Interviewer: The target is a bacterial ACT domain-containing protein, with this sequence: MPIHKQLSVFLANRPGLLARVCSVLSESNVNVLALSVHDTVDTAVVRLVLDDPMKGLLLLEREDFHVTEQEVVVLGVDNRPGILARIAQHLGRADINIEYAYCTAGKNQTSGCIVLKTGEPERALECLREFEFG

The starting design is a 77-residue minibinder: SEEARMRELEEVLRFAIRLALKGPFVNVLFTFQSEEIKDRLLPRFLDVFEEFGDQVEYEYGAFGNEISFVIRKRPPN

Folding the sequences together gives this model.
Amino acid sequence: MPIHKQLSVFLANRPGLLARVCSVLSESNVNVLALSVHDTVDTAVVRLVLDDPMKGLLLLEREDFHVTEQEVVVLGVDNRPGILARIAQHLGRADINIEYAYCTAGKNQTSGCIVLKTGEPERALECLREFEFG
Amino acid sequence: SEEARMRELEEVLRFAIRLALKGPFVNVLFTFQSEEIKDRLLPRFLDVFEEFGDQVEYEYGAFGNEISFVIRKRPPN
């Protein structure tokens, strides 16, 4: 199922907080499908696509982390130059807004995924069926 | 300190590798404040994978201020 719940964990940039998030998840046997760490001077944002997002949310909130939840579209993609730009262009023609996107496929990777945040995830998925299959 | 932060980011990578050892794979993206910080961390991250030897296979990309990994448990022979 390509529509998933993403958790976003917002952390002050203080020693040990990132490691504590990892420790909580490690102890819980929650499967992590995708992980993004955006590290800045003052804060870090950890984005998690989990197989059991409700379990993850409960665990992290009990540890007093600030967590938000979003629906995202997760697509397996071939690693091709400009794939994100082509997806954005295709969705733009259908008047589907992209709030943000990120990709774990790098320059030298042969496989990966793209995570998309949009207000119309079912429309986006239908629009992008061509990219997944061919 | 900057060194303490770098060690903490290495621990996040170790966490991701241990997730992949439970299976089947993990996708992880690190985004840093600058390309300079990414360039300093990349060799350290690659050294982290050496700690796990042949337990995992990985592919990575580094571009701009980002490093991404796809990490898989190596199948038993």

Designer: All the structures and outcomes here come from computational predictions of the binding interface, not from measurements.

Interviewer: After the binder mutation G61S, is the target bound more or less avidly?

Designer: Apparently neither; predicted binding is about unchanged. G61, on the binder's second strand, has no consistent target contact, and serine only grazes target A105. The small added side chain seems to find little to do. The starting design remains the incumbent, the best so far and the base for the next step.

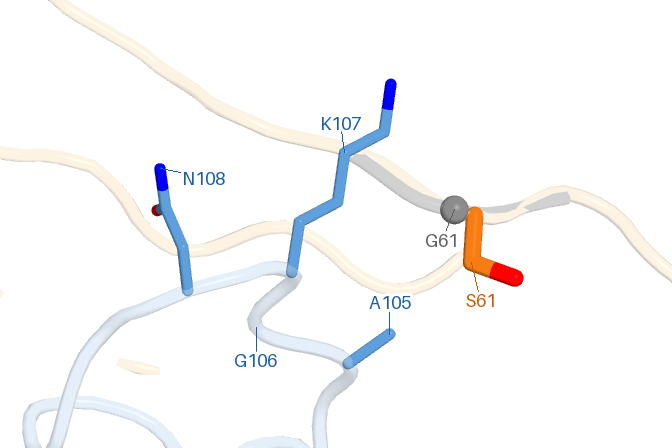
G61S near target A105, G106, K107 and N108, with the old residue in gray, the new one in orange and the target in blue. Dashes in these pictures mark polar contacts in a single prediction; the description keeps to bonds found in a majority of the models.

Interviewer: With F15M, does binding go down?

Designer: Yes, predicted binding goes down. F15, on the binder's first helix, rests against target C22, L25, S26 and L35, whereas methionine keeps only C22. Binder E8 also loses part of its hold nearby. Both side chains are hydrophobic, but a broad ring probably fills this patch better than a slim, flexible chain. F15 stays.

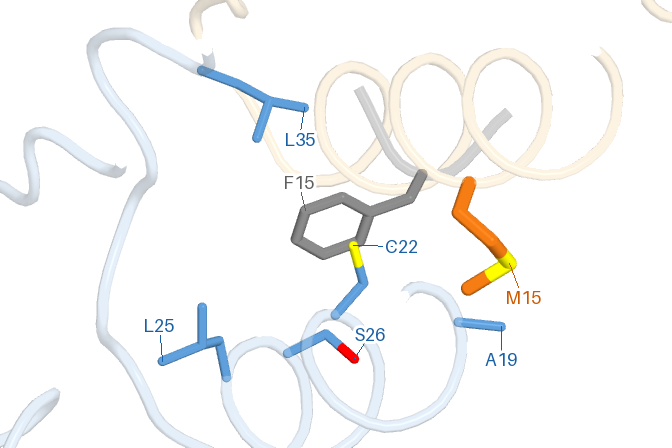
F15M beside target A19, C22, L25, S26 and L35.

Interviewer: Will the target be bound less tightly after F32D and Q33K?

Designer: Yes, less tightly in the prediction, so neither is kept. In this binder loop, position 32 only brushes target D39 before and after, while position 33 moves from target V41 to D39 and T40. An aspartate near the acidic D39 may be unfavorable, or the binder's fold may miss the phenylalanine, but this step cannot separate the two mutations.

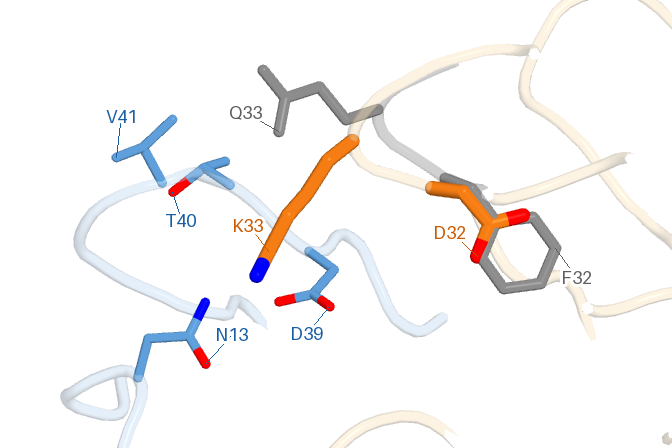
Q33K and F32D beside target N13, D39, T40 and V41.

Interviewer: Does N27H with Y60G reduce affinity?

Designer: Yes, it reduces the predicted affinity, and the incumbent stands. On the binder's first strand, histidine keeps N27's backbone hydrogen bond to target L35 and its contact with T104, but trades C113 for A34. Binder position 60 has no lasting target contact either way, though glycine could loosen the second strand. Either mutation might be responsible.

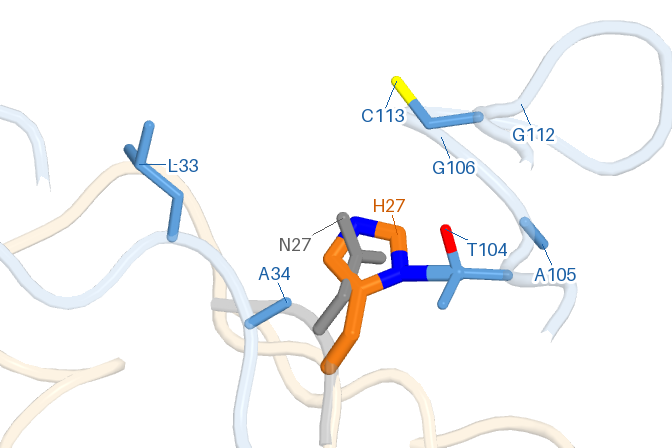
N27H among target residues including L33, A34, T104 and C113.

Interviewer: True or false: the variant with E8R and L29F binds about as well as the incumbent.

Designer: False; it is predicted to bind far worse and is dropped. Binder E8 hydrogen-bonds to the target backbone from G16 to A19, at the start of a helix, where exposed amide groups suit a negative charge. Binder L29 pairs with the target strand at L35 and V37 and touches S36 and Y102. Charge reversal or extra bulk could disrupt these sites, but the variant cannot be placed reliably, so its contacts are unknown.

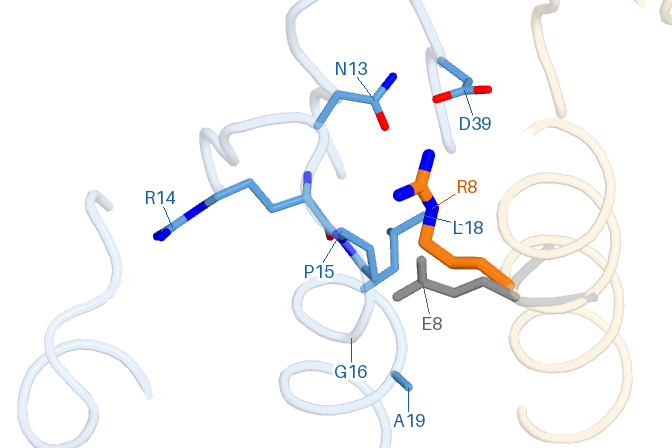
E8R, with the variant laid onto the earlier design's pose, near target G16, L18 and A19.

Interviewer: How does R5F with L19V stack up against the incumbent?

Designer: Ahead of it on predicted binding, so both mutations carry forward. On the first helix, phenylalanine gives up R5's hydrogen bond to target N13 and salt bridge to D39, and simply leans on D39. Valine touches target V32, as leucine did. Nearby, binder F15 gains contact with target V32, and binder F25 and N27 engage target L33, the latter through a backbone hydrogen bond. The smaller valine may let this region settle closer, though neither mutation is tested alone.

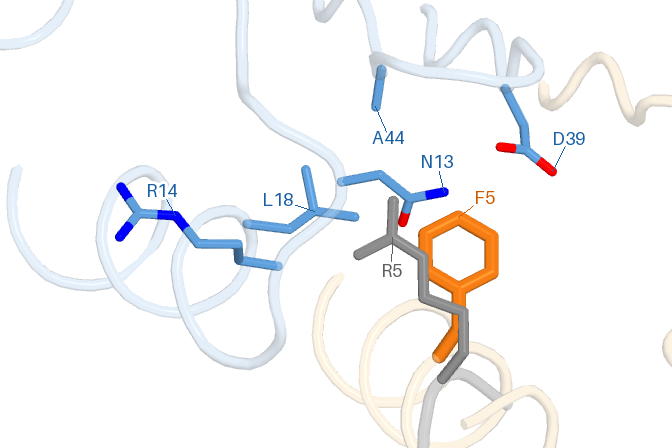
R5F beside target N13, R14, L18, D39 and A44.

Interviewer: After E8G, does the binder hold the target more or less avidly?

Designer: Far less avidly, the prediction suggests. All of the glutamate's hydrogen bonds to the backbone of target G16, L17, L18 and A19 disappear, and glycine merely skims P15 and L18. This lone mutation shows how much E8 matters, probably because it caps the target helix, although glycine may also weaken the binder's own helix. E8 stays.

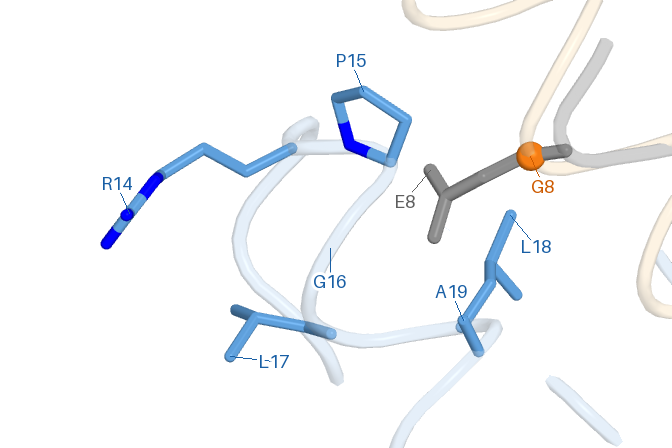
E8G beside the target stretch from R14 to A19.

Interviewer: Does binding drop with E8P and Y60A?

Designer: Yes, computed binding drops steeply, and both are discarded. Proline touches target L18 but cannot make the capping hydrogen bonds, and it tends to distort helices. Binder position 60 only exchanges faint contacts with target N108 and Q109 for faint ones with A105 and G106. Given E8G, losing the glutamate is the likelier cause.

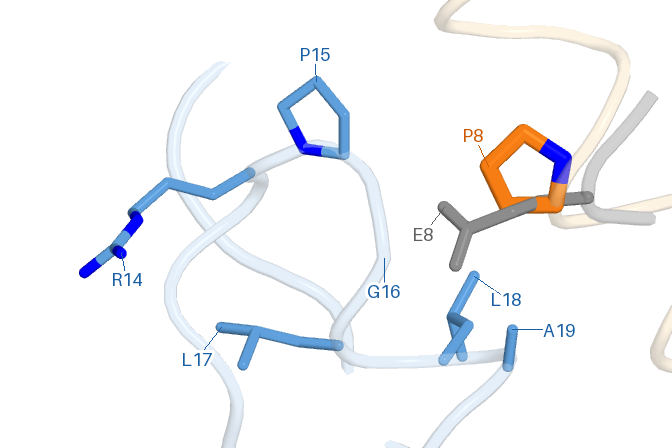
E8P beside the target stretch from R14 to A19.

Interviewer: Will the target be held less tightly after F5R and K22Y?

Designer: No, more tightly as modelled, and this becomes the incumbent. Arginine restores the hydrogen bond to target N13 and the salt bridge with D39. Further along the binder helix, K22 only brushes target S26 and N29, and tyrosine finds no stable partner. The recovered charge pair is a plausible explanation, but an indirect contribution from Y22 cannot be excluded.

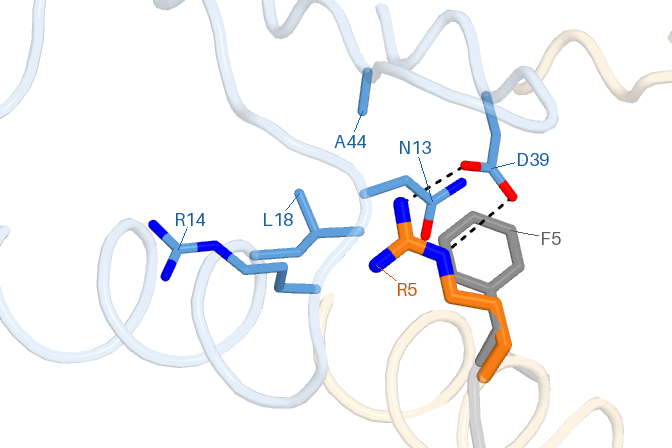
F5R beside target N13, R14, L18, D39 and A44.

Interviewer: Do F15T and E59R lower the affinity?

Designer: Yes, they lower the predicted affinity greatly, so neither is kept. Binder F15 now spans target C22, L25, S26, V32 and L35, while the small, polar threonine reaches only C22. On the second strand, arginine loses E59's contact with target Q109. The uncovered hydrophobic patch recalls F15M, though both mutations may contribute.

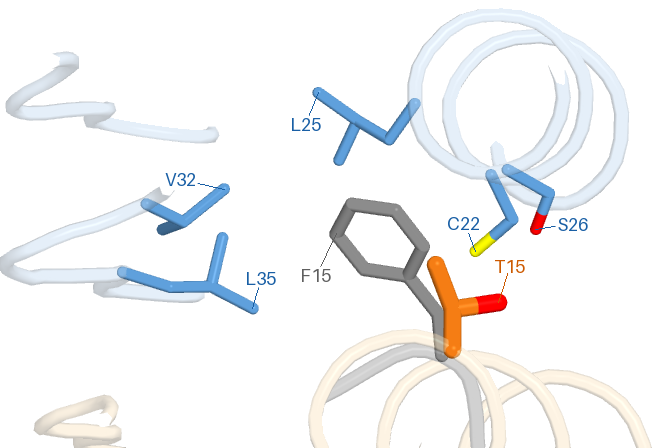
F15T beside target C22, L25, S26, V32 and L35.

Interviewer: Suppose I claim that Y22Q with V26F leaves binding about equal. True or false?

Designer: False; predicted binding is far worse, and the incumbent stays. Binder Q22 hardly reaches target N31. On the first strand, V26 lightly touches target V32 and L33, whereas phenylalanine presses against V32 through L35. The binder shifts, and its N27 loses the backbone bond to target L33. The ring may be wedging the paired strands apart, even as it makes more contact itself.

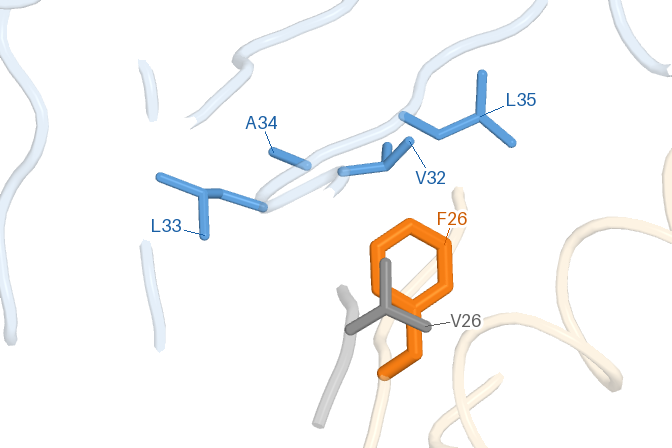
V26F beside target V32, L33, A34 and L35.

Interviewer: Where does L9P with R72A stand against the incumbent?

Designer: Far behind it on predicted binding, so it is set aside. Binder L9 lies against target L18, and R72, on the binder's third strand, hydrogen-bonds to target S111. The variant has no trustworthy placement from which to read contacts. A proline next to E8 could well distort the binder helix, but that is an inference.

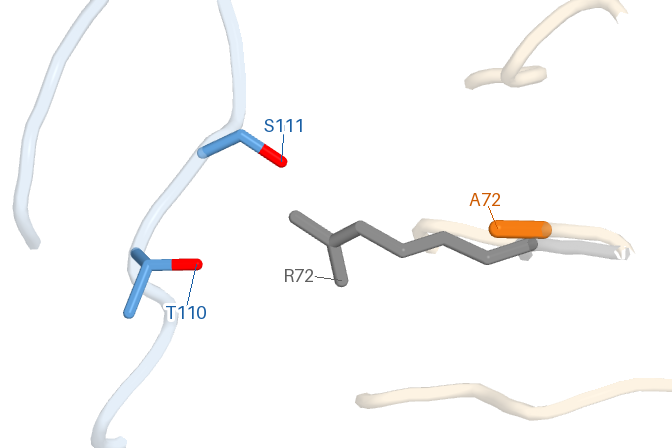
R72A, with the variant laid onto the earlier design's pose, near target T110 and S111.

Interviewer: Is binding more or less avid after N27I?

Designer: Much less avid, by the prediction, so N27 stays. Isoleucine still touches target A34, T104 and C113 and keeps the backbone pairing with L35, but the hydrogen bonds to L33 and T104 are gone. The site seems to need asparagine's small polar amide, which a hydrophobic group of similar size cannot replace.

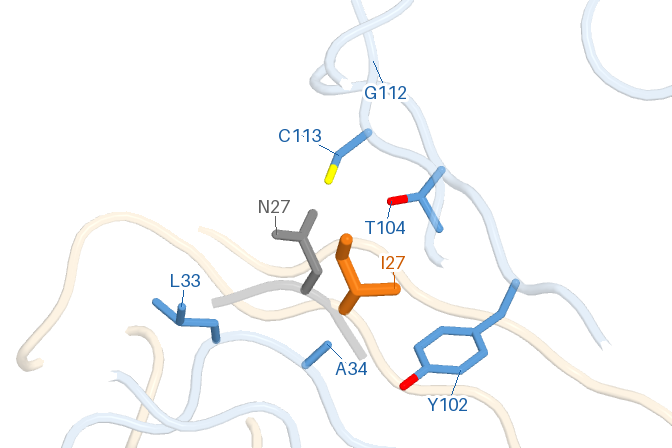
N27I among target L33, A34, Y102, T104, G112 and C113.

Interviewer: With L9I and F15I, does binding fall?

Designer: Yes, modelled binding falls a long way, and both are dropped. Binder position 9 goes from resting on target L18 to grazing L18 and D39. At position 15, isoleucine meets target A19, C22 and S23 but loses L25, S26, V32 and L35. It apparently lacks the ring's reach toward the target strand, although L9I may share the cost.

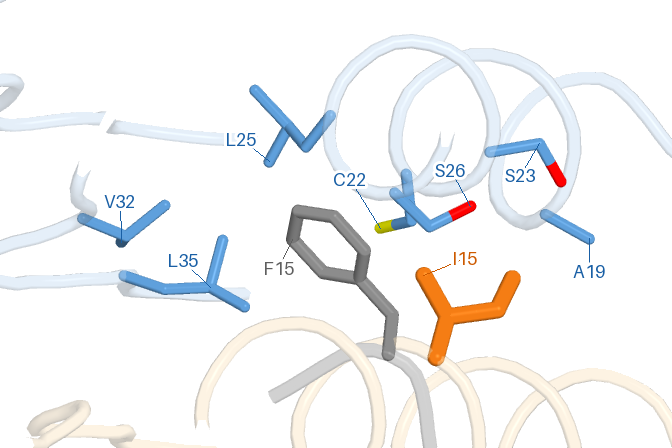
F15I beside target A19, C22, S23, L25, S26, V32 and L35.

Interviewer: Will R5I with F25I loosen the hold on the target?

Designer: Yes, the predicted hold is looser, and the incumbent remains. Isoleucine at position 5 can form neither the hydrogen bond to target N13 nor the salt bridge with D39. In the loop before the binder's first strand, F25 lies on target L33, while isoleucine only skims V32 and L33. Either loss could matter.

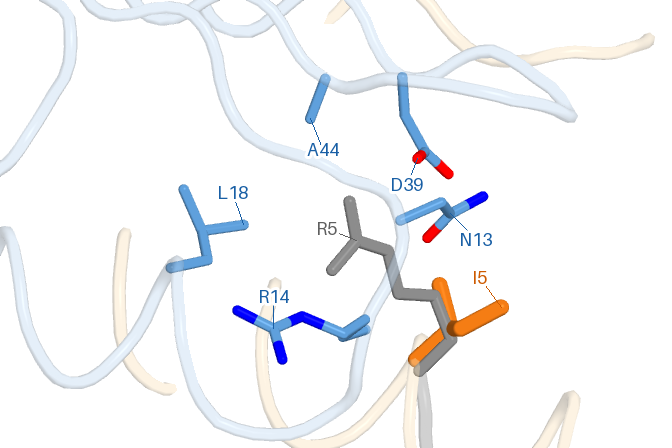
R5I beside target N13, R14, L18, D39 and A44.

Interviewer: Does the pair N27R and T31K reduce affinity?

Designer: Yes, it sharply reduces the computed affinity, and neither is kept. Lysine preserves T31's backbone bonds to target V37 and D39 and its contact with H38. Arginine keeps the pairing with target L35 but loses N27's hydrogen bonds to L33 and T104. That points toward position 27, where arginine is probably too long, without clearing T31K.

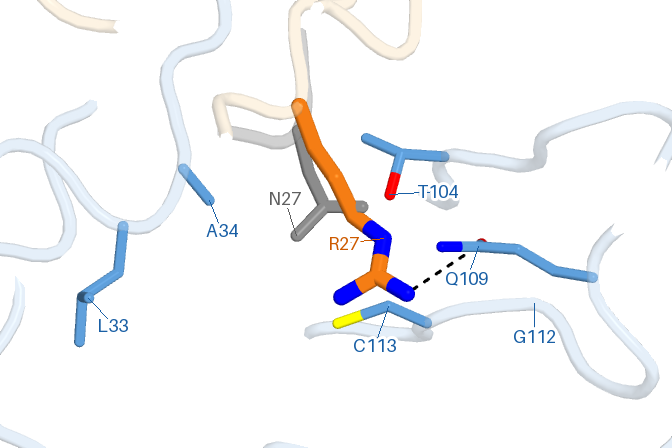
N27R among target L33, A34, T104, Q109, G112 and C113.

Interviewer: True or false: the F25P variant and the incumbent bind about equally.

Designer: False; the variant is predicted to bind better and becomes the incumbent. Proline only brushes target V32 and L33, where phenylalanine rested on L33, so its own contacts do not explain the gain. Binder P24 now meets target N31, and the backbone of binder G61 bonds to target Q109, although binder R72 loses its bond to target S111. Consecutive prolines may stiffen the loop in a shape that suits the interface.

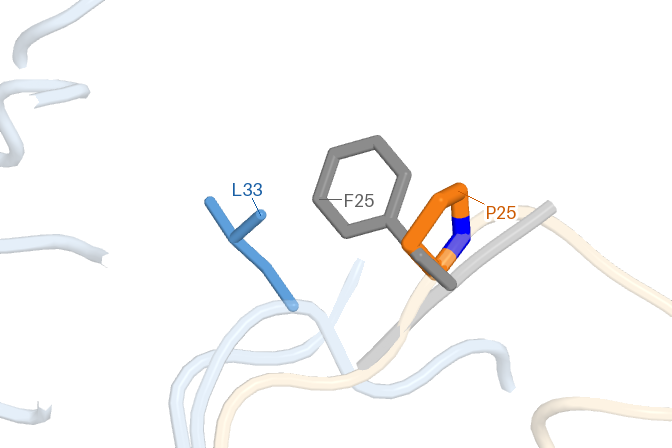
F25P beside target L33.

Interviewer: How does R5K with L9S compare with the incumbent?

Designer: Roughly level on predicted binding, so the incumbent stays. Lysine keeps the salt bridge to target D39 without the hydrogen bond to N13. Serine gives up L9's faint contacts with target L18, V37 and D39, while binder A4 and E8 pick up target P15. A positive charge may be enough at position 5, and the leucine looks dispensable here.

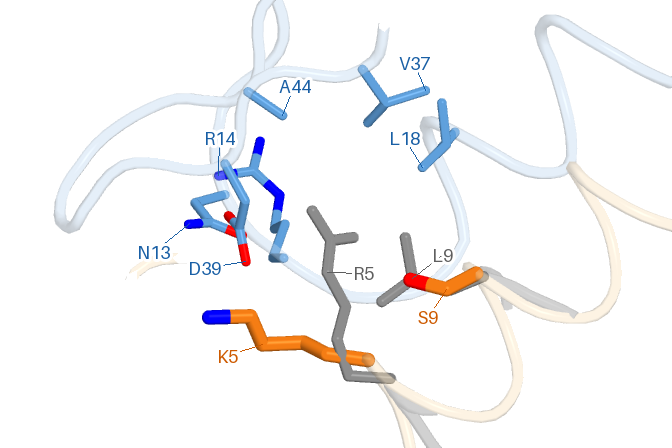
R5K and L9S beside target N13, R14, L18, V37, D39 and A44.

Interviewer: Which design is best overall?

Designer: The one carrying L19V, K22Y and F25P, which is predicted to bind far better than the start, with a confidently modelled interface: SEEARMRELEEVLRFAIRVALYGPPVNVLFTFQSEEIKDRLLPRFLDVFEEFGDQVEYEYGAFGNEISFVIRKRPPN

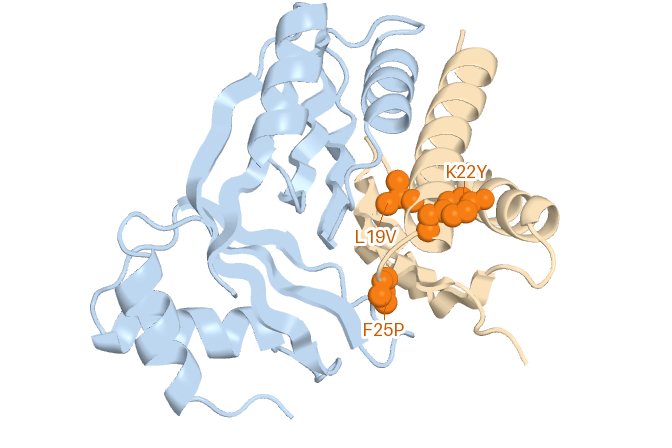
The whole final complex, with the target in pale blue, the binder in pale orange and the side chains that differ from the start as orange spheres.

Interviewer: So what does this target want from a binder?

Designer: The predictions favor a helix and a strand working together. On the binder helix, they favor glutamate at 8 to cap the target backbone from G16 to A19, and phenylalanine at 15 to cover the patch around target C22, L25, V32 and L35. Arginine or lysine at 5 suits target D39, and valine at 19 fits against target V32, though the evidence for both comes from paired mutations.

The binder strand from 27 to 31 pairs its backbone with the target's from L33 to D39. There the predictions favor asparagine at 27 for its hydrogen bonds to target L33 and T104, with proline at 25 in the preceding loop. They argue against replacing E8, F15 or N27 and, less certainly, against a bulky ring at 26, an acid at 32 or proline within the first helix.